# A three-helix minibinder against an actinomycete methyltransferase

The target was a class I SAM-dependent methyltransferase from Actinomycetes, possibly a single domain of a larger protein, and the starting design was a 66-residue minibinder.

Target sequence: MPTSISDRTGYWDRYAEGQDDRSTPEKALKDAFGWTQYPGHGPGDELLGDPMTTLELGFGRGDAVAALATKGITATGLDLSPVQCDRAREHWGHLPGARFDHGDAMDYLARTDRQWDAVYSIWGAVWFTDPDDLLPRVHDRLTPGGRLVFSHAPAVPGAYGVQGMYGDGLTGRQVWIHRWAYEPDTWADILTGHGFTDIDADIEPAPEPGHVGTLIVQSRRR

Starting design: SAAELLKEAQKFTKEVIEEARSGGDSEEVLKKFLDYIEEVDEDANDDLKMLLGMALENVISIIEKR

Every structure and outcome here was computed by prediction, and none was confirmed by experiment.

The binder met a largely loop-built surface with its first and third helices. On helix 1, A3 and L6 lay against the target's P209–H211 loop, Q10 and K14 rested on target P157, and R21 hydrogen-bonded to the backbone of target G158. Binder N45, in the loop before helix 3, and D47 sat beside target H211. Helix 3 then crossed the site, with M54 against target W127, A153, V156 and R179, and its far end near target Y166 and W176.

## Helix 3 and the loop leading into it

The first variant was D47I/N58E/E64Y. Binder D47 had hydrogen-bonded to target Y38, H211 and the V212 backbone, N58 to target Q163, and E64 to target Y166 and W176. The combination was predicted to be severely damaging. No reliable pose emerged, so the new contacts could not be read. Isoleucine cannot make the side-chain hydrogen bonds of aspartate, but any of the three substitutions could have been responsible.

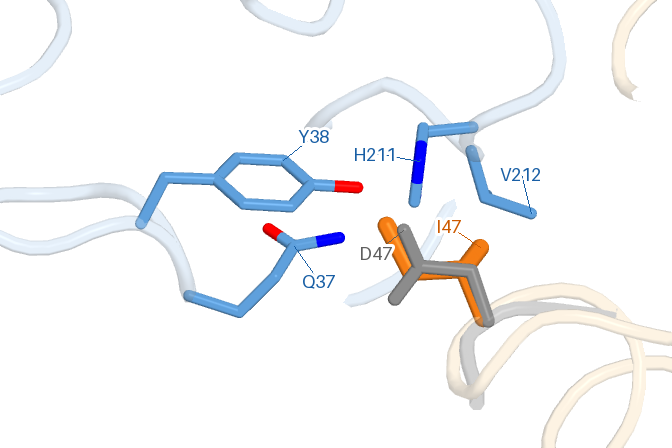
D47I, overlaid on the earlier design's pose near target Q37, Y38, H211 and V212, with the old side chain gray, the new one orange and target residues blue. In every panel, a dashed line is a polar contact in that particular model; the discussion ignores those that don't recur across predictions.

In N45Q/D47Y/E57D, position 47 changed along with N45, which had hydrogen-bonded to the target's G210 backbone, and E57, which had touched target M165 and formed a salt bridge with R179. This variant scored far below the starting design and could not be placed with confidence. Larger side chains at 45 and 47 may have crowded the target loop, although the variant did not separate them from the shortening at 57.

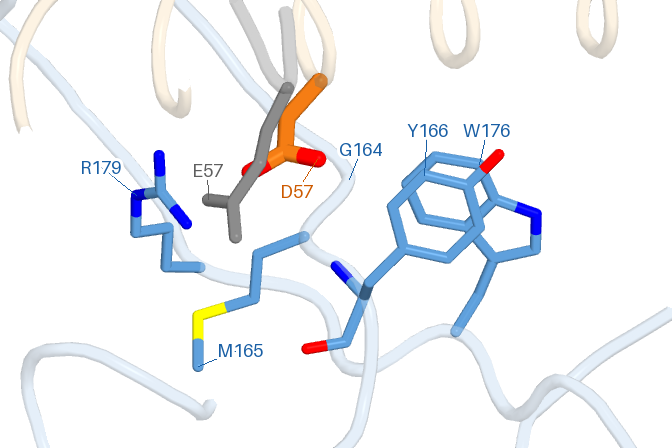
E57D, overlaid on the earlier design's pose among target G164, M165, Y166, W176 and R179.

N58S shortened a binder residue that had lain against target A159 and hydrogen-bonded to Q163. It was predicted to be advantageous and became the running best. Serine gave up the A159 contact but kept the bond to Q163. A small hydroxyl group may have supplied the polar partner while letting the helix settle more comfortably.

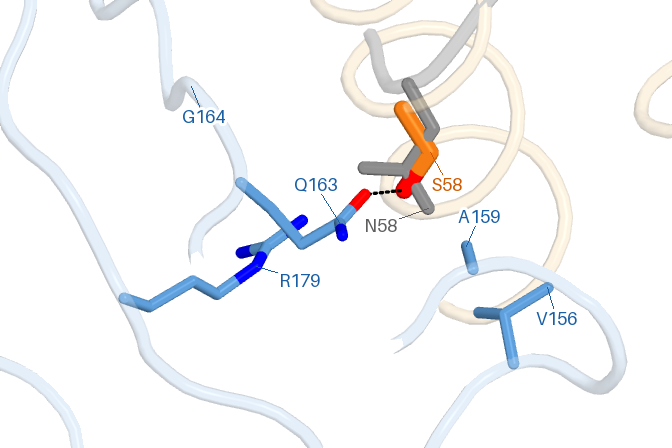
N58S with target V156, A159, Q163, G164 and R179.

Next, E57I replaced the glutamate that touched target M165 and paired with R179. The substitution was computed to be unfavorable. Isoleucine contacted target G164, Y166 and W176 instead, while binder M54 lost touch with target A153 and binder I60 with Y166. A branched, nonpolar side chain probably suited this partly polar spot poorly and shifted the neighboring packing.

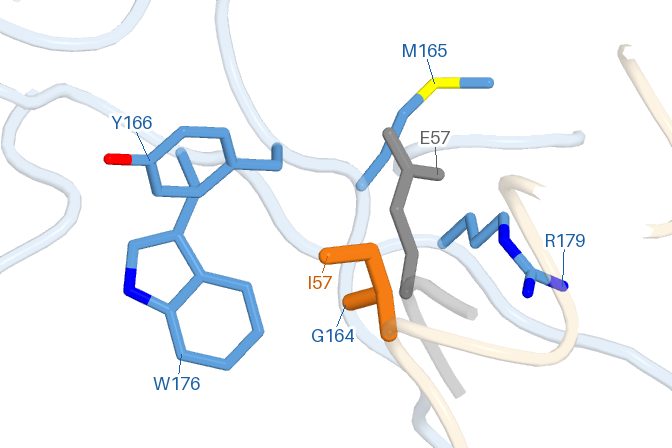
E57I among target G164, M165, Y166, W176 and R179.

A55P altered a binder alanine whose methyl group rested against target V156. It scored far below the running best, and the model found no dependable pose. Proline lacks the backbone NH needed in the middle of a helix, so it likely distorted the main contact helix.

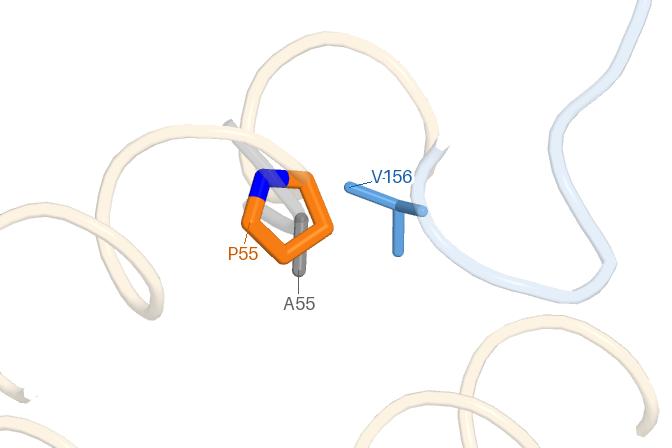
A55P, overlaid on the earlier design's pose next to target V156.

N45T changed the binder's loop asparagine, which had touched target H211 and hydrogen-bonded to the G210 backbone. The predicted effect was strongly damaging. Threonine still touched H211, and binder L51 gained contact with target V212, but the bond to G210 was gone. Threonine is polar, yet its hydroxyl may have been too close to the backbone to reach the same partner.

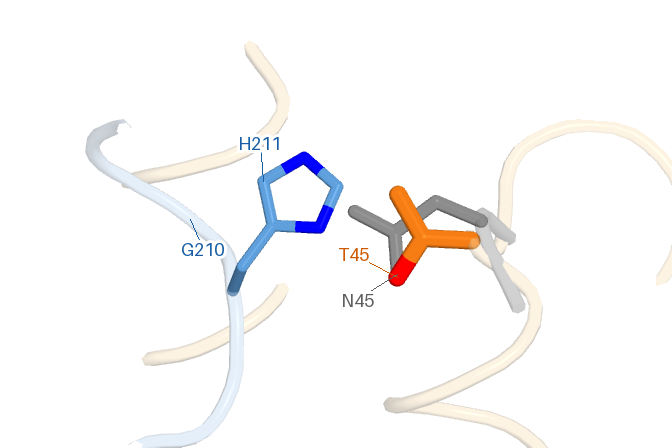
N45T beside target G210 and H211.

N45L put a side chain of similar size and shape in place of that same G210-bonded asparagine. It too was computed to be highly unfavorable. Leucine touched both G210 and H211 without a hydrogen bond; binder K14 gained contact with target P157, and L6 lost contact with H211. Filling the space was apparently not enough, which suggested that the amide itself mattered.

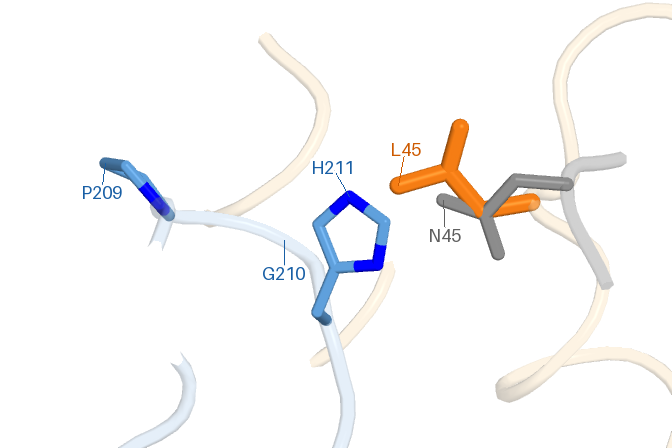
N45L beside target P209, G210 and H211.

## Helix 2 and the central contact face

L34E, on binder helix 2, replaced a leucine that only grazed target L170. The variant scored above the running best and took its place, carrying N58S with it. The glutamate made no persistent contact with the target, so the contacts did not explain the gain. An indirect effect on the binder's own surface or helix packing was possible.

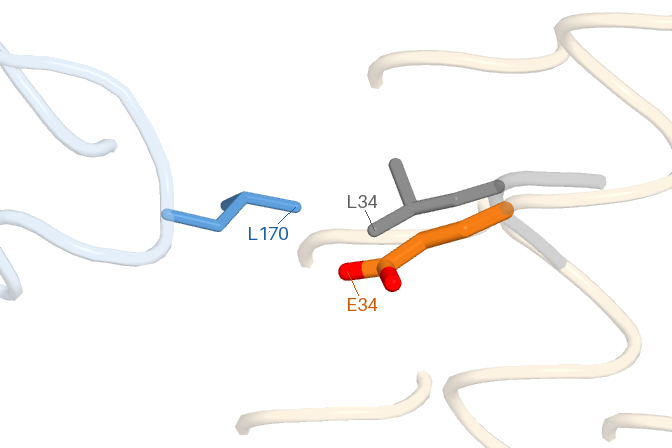
L34E near target L170.

Binder M54 now lay against target W127, A153 and R179, with a backbone hydrogen bond to R179. M54L was predicted to be tolerated, leaving the running best unchanged. Leucine lost A153 but retained the W127 and R179 contacts, including the backbone bond. Either hydrophobic side chain seemed able to cover the tryptophan and the aliphatic part of the arginine.

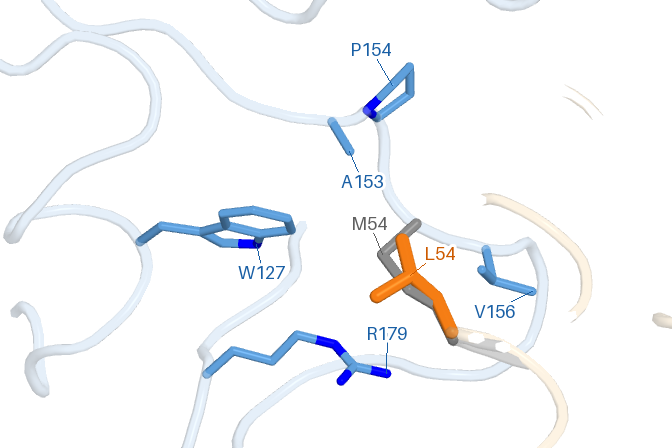
M54L among target W127, A153, P154, V156 and R179.

N45V/L56Y/E64M combined changes to the G210-bonded asparagine, to binder L56, which touched target L170, and to E64, by now only brushing target Y166. Together they scored far below the running best. V45 touched H211 without the G210 bond, Y56 stayed against L170, and M64 skimmed W176. Binder L51 and I60 gained contacts, but L6 lost target H211, E57 lost Y166, and S61 lost its bond to the G164 backbone. The result fitted the earlier losses at position 45, though valine was not tested alone.

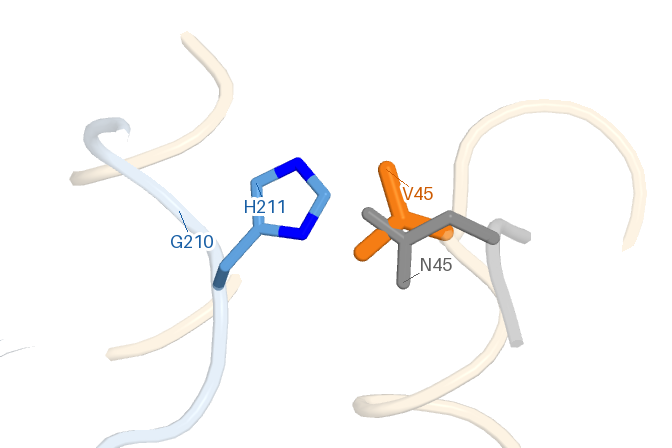
N45V beside target G210 and H211.

The following variant was K14L/D47S/M54L. In the running best, K14 had no lasting target contact, D47 bonded to target Y38, H211 and the V212 backbone, and M54 lay against W127, A153 and R179. The set was computed to be favorable and became the running best, with N58S and L34E retained.

L14 settled against target P157, a natural partner for a nonpolar side chain. S47 kept the bonds to Y38 and the V212 backbone and still touched H211, though without a hydrogen bond. L54 behaved as before, and binder L51 gained contacts with target V156 and V212. Since M54L alone had been neutral, the gain probably involved K14L, D47S or the combination. Better coverage of the proline and a closer approach allowed by serine were both plausible.

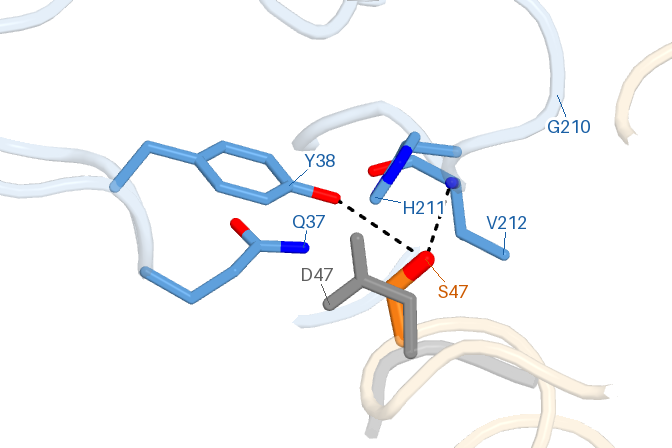
D47S among target Q37, Y38, G210, H211 and V212.

## The binder's ends and the length of helix 3

A2V/E64Q/K65A changed both ends of the binder. A2 had been in glancing contact with target P209 and G210, E64 had grazed W176, and K65 had hydrogen-bonded to the target's V162 backbone. The variant scored level with the running best and was not kept. V2 rested on G210 and Q64 bonded to Y166, while A65 had no stable contact. Either the gains offset the loss or these peripheral contacts counted for little.

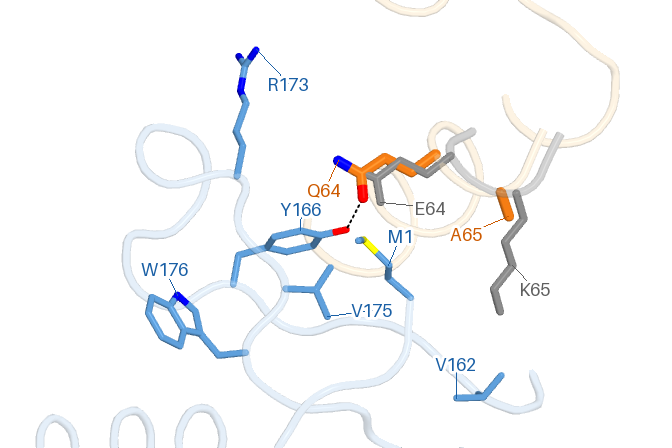
E64Q and K65A with target M1, V162, Y166, R173, V175 and W176.

E57D was then tried alone, at a stage when binder E57 touched target M165 and Y166 and bonded to the Y166 backbone. It was predicted to be tolerated, with no gain. The shorter aspartate preserved these contacts. This made N45Q or D47Y the likelier cause of the earlier drop with N45Q/D47Y/E57D, although the background had since changed.

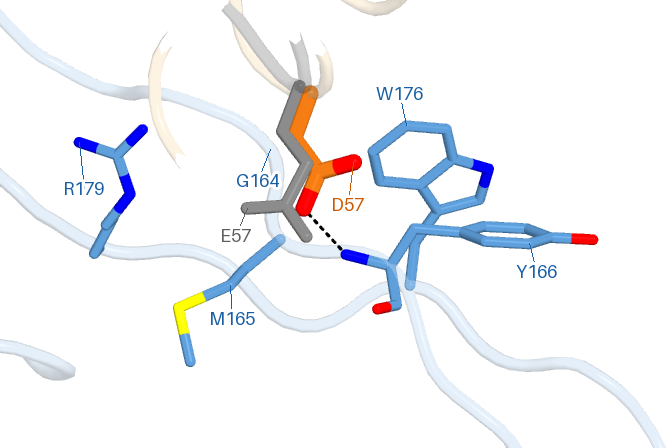
E57D among target G164, M165, Y166, W176 and R179.

E57Q removed the charge from the same glutamate beside M165 and Y166. The computed effect was neutral, and E57 stayed. Glutamine kept both contacts but lost the backbone hydrogen bond, so neither that bond nor the charge appeared essential here. Set against E57I, the results suggested a preference for a polar side chain without branching next to the backbone.

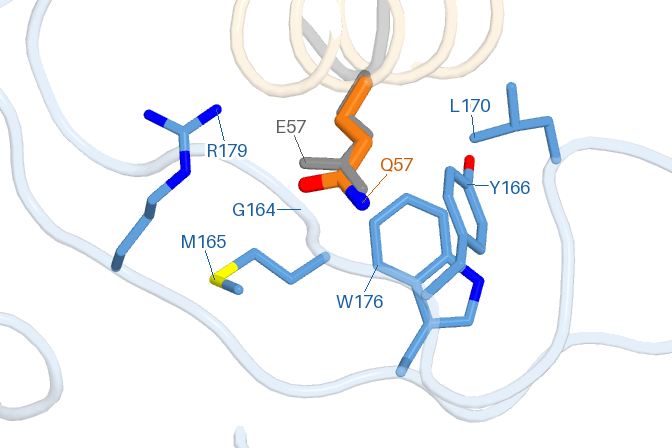
E57Q among target G164, M165, Y166, L170, W176 and R179.

With A55Y, an aromatic ring replaced the methyl group facing target V156. This was predicted to be heavily damaging. Tyrosine still touched V156, but binder L51 lost its own contact there and S47 lost its bond to target Y38. The ring was probably too bulky for the gap and pushed helix 3 out of position.

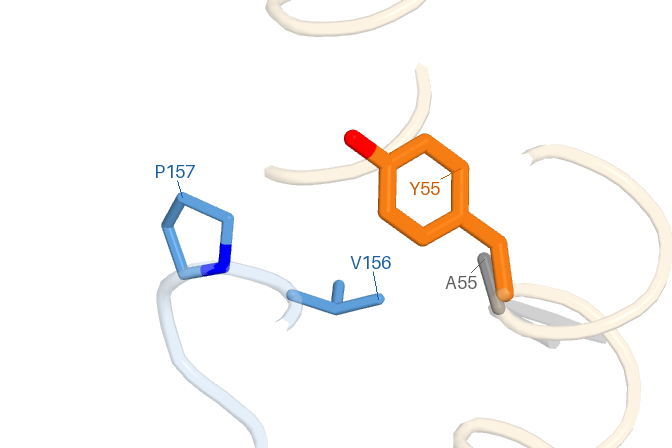
A55Y beside target V156 and P157.

## Helix 1 and the target loops

A2M lengthened a binder residue that only just reached target P209 and G210. The variant scored about the same as the running best and was set aside. Methionine remained in marginal contact with those residues, while binder M50 gained contact with target A153. Position 2 seemed too peripheral for extra bulk to help.

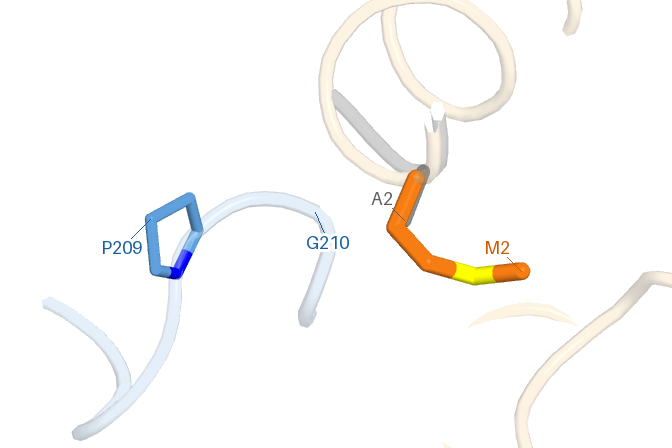
A2M near target P209 and G210.

R21N shortened the binder arginine that hydrogen-bonded to the target's G158 backbone. It was predicted to be tolerated and did not replace the running best. Asparagine merely grazed G158, so the bond appeared dispensable. Binder S47 also lost its bond to target Y38, and L51 its contact with V156. The same losses had accompanied A55Y, so by themselves they probably did not account for that variant's large drop.

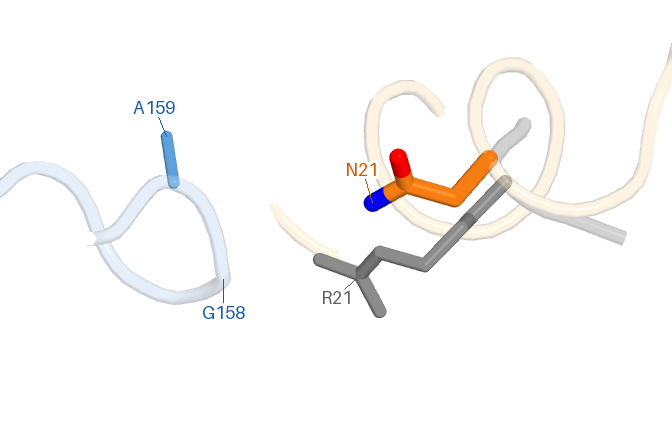
R21N near target G158 and A159.

A2R/A3N/L6V reworked the start of helix 1, where A2 and A3 had lightly touched target P209 and G210 and L6 had rested on G210. The combination was computed to be unfavorable. R2 brushed G210, N3 touched P209 and bonded to the G210 backbone, V6 kept the G210 contact, and binder E64 gained a salt bridge with target R173. These contacts did not explain the decline. Asparagine and valine favor helices less than the residues they replaced, which may have contributed.

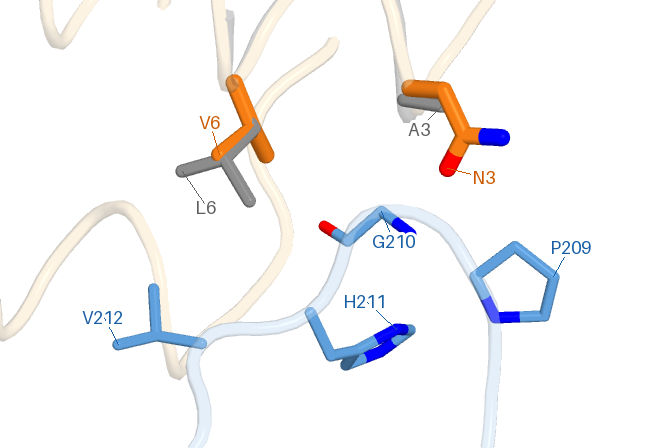
L6V and A3N beside target P209, G210, H211 and V212.

## The resulting design and the target's preferences

The best design overall carried K14L/L34E/D47S/M54L/N58S. It scored far above the starting design, and its interface was predicted with confidence.

Final design: SAAELLKEAQKFTLEVIEEARSGGDSEEVLKKFEDYIEEVDEDANDSLKMLLGLALESVISIIEKR

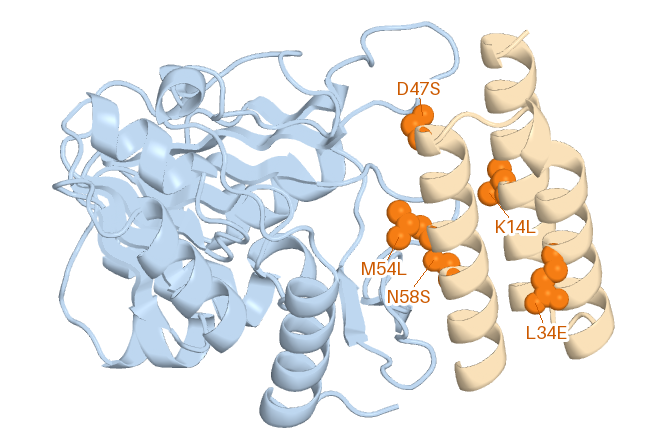
The whole final complex, with the target pale blue, the binder pale orange and the side chains that differ from the start shown as orange spheres.

The predictions favored asparagine at binder position 45, bonded to the target's G210 backbone, and every variant that replaced it fell sharply. They favored small polar residues at 47, facing target Y38, H211 and V212, and at 58, where serine bonded to Q163 and, in the final model, R179. Support for serine at 47 came only from a combined variant.

The modelled nonpolar contacts came from L51 against target V156 and V212, leucine or methionine at 54 against W127 and R179, and a compact alanine at 55 against V156. Helix 1 added L6 against target G210 and L14 against P157, the latter also introduced only in combination. Position 57, beside target M165 and Y166, accepted glutamate, aspartate or glutamine. Glutamate was favored over leucine at 34, without a direct contact to explain it, while positions 2, 21, 64 and 65 appeared more permissive.

The predictions argued against replacing N45, against proline or a bulky ring at 55, and against isoleucine at 57. Isoleucine or tyrosine at 47 and the reworked start of helix 1 also warranted caution, although those substitutions were seen only in combinations.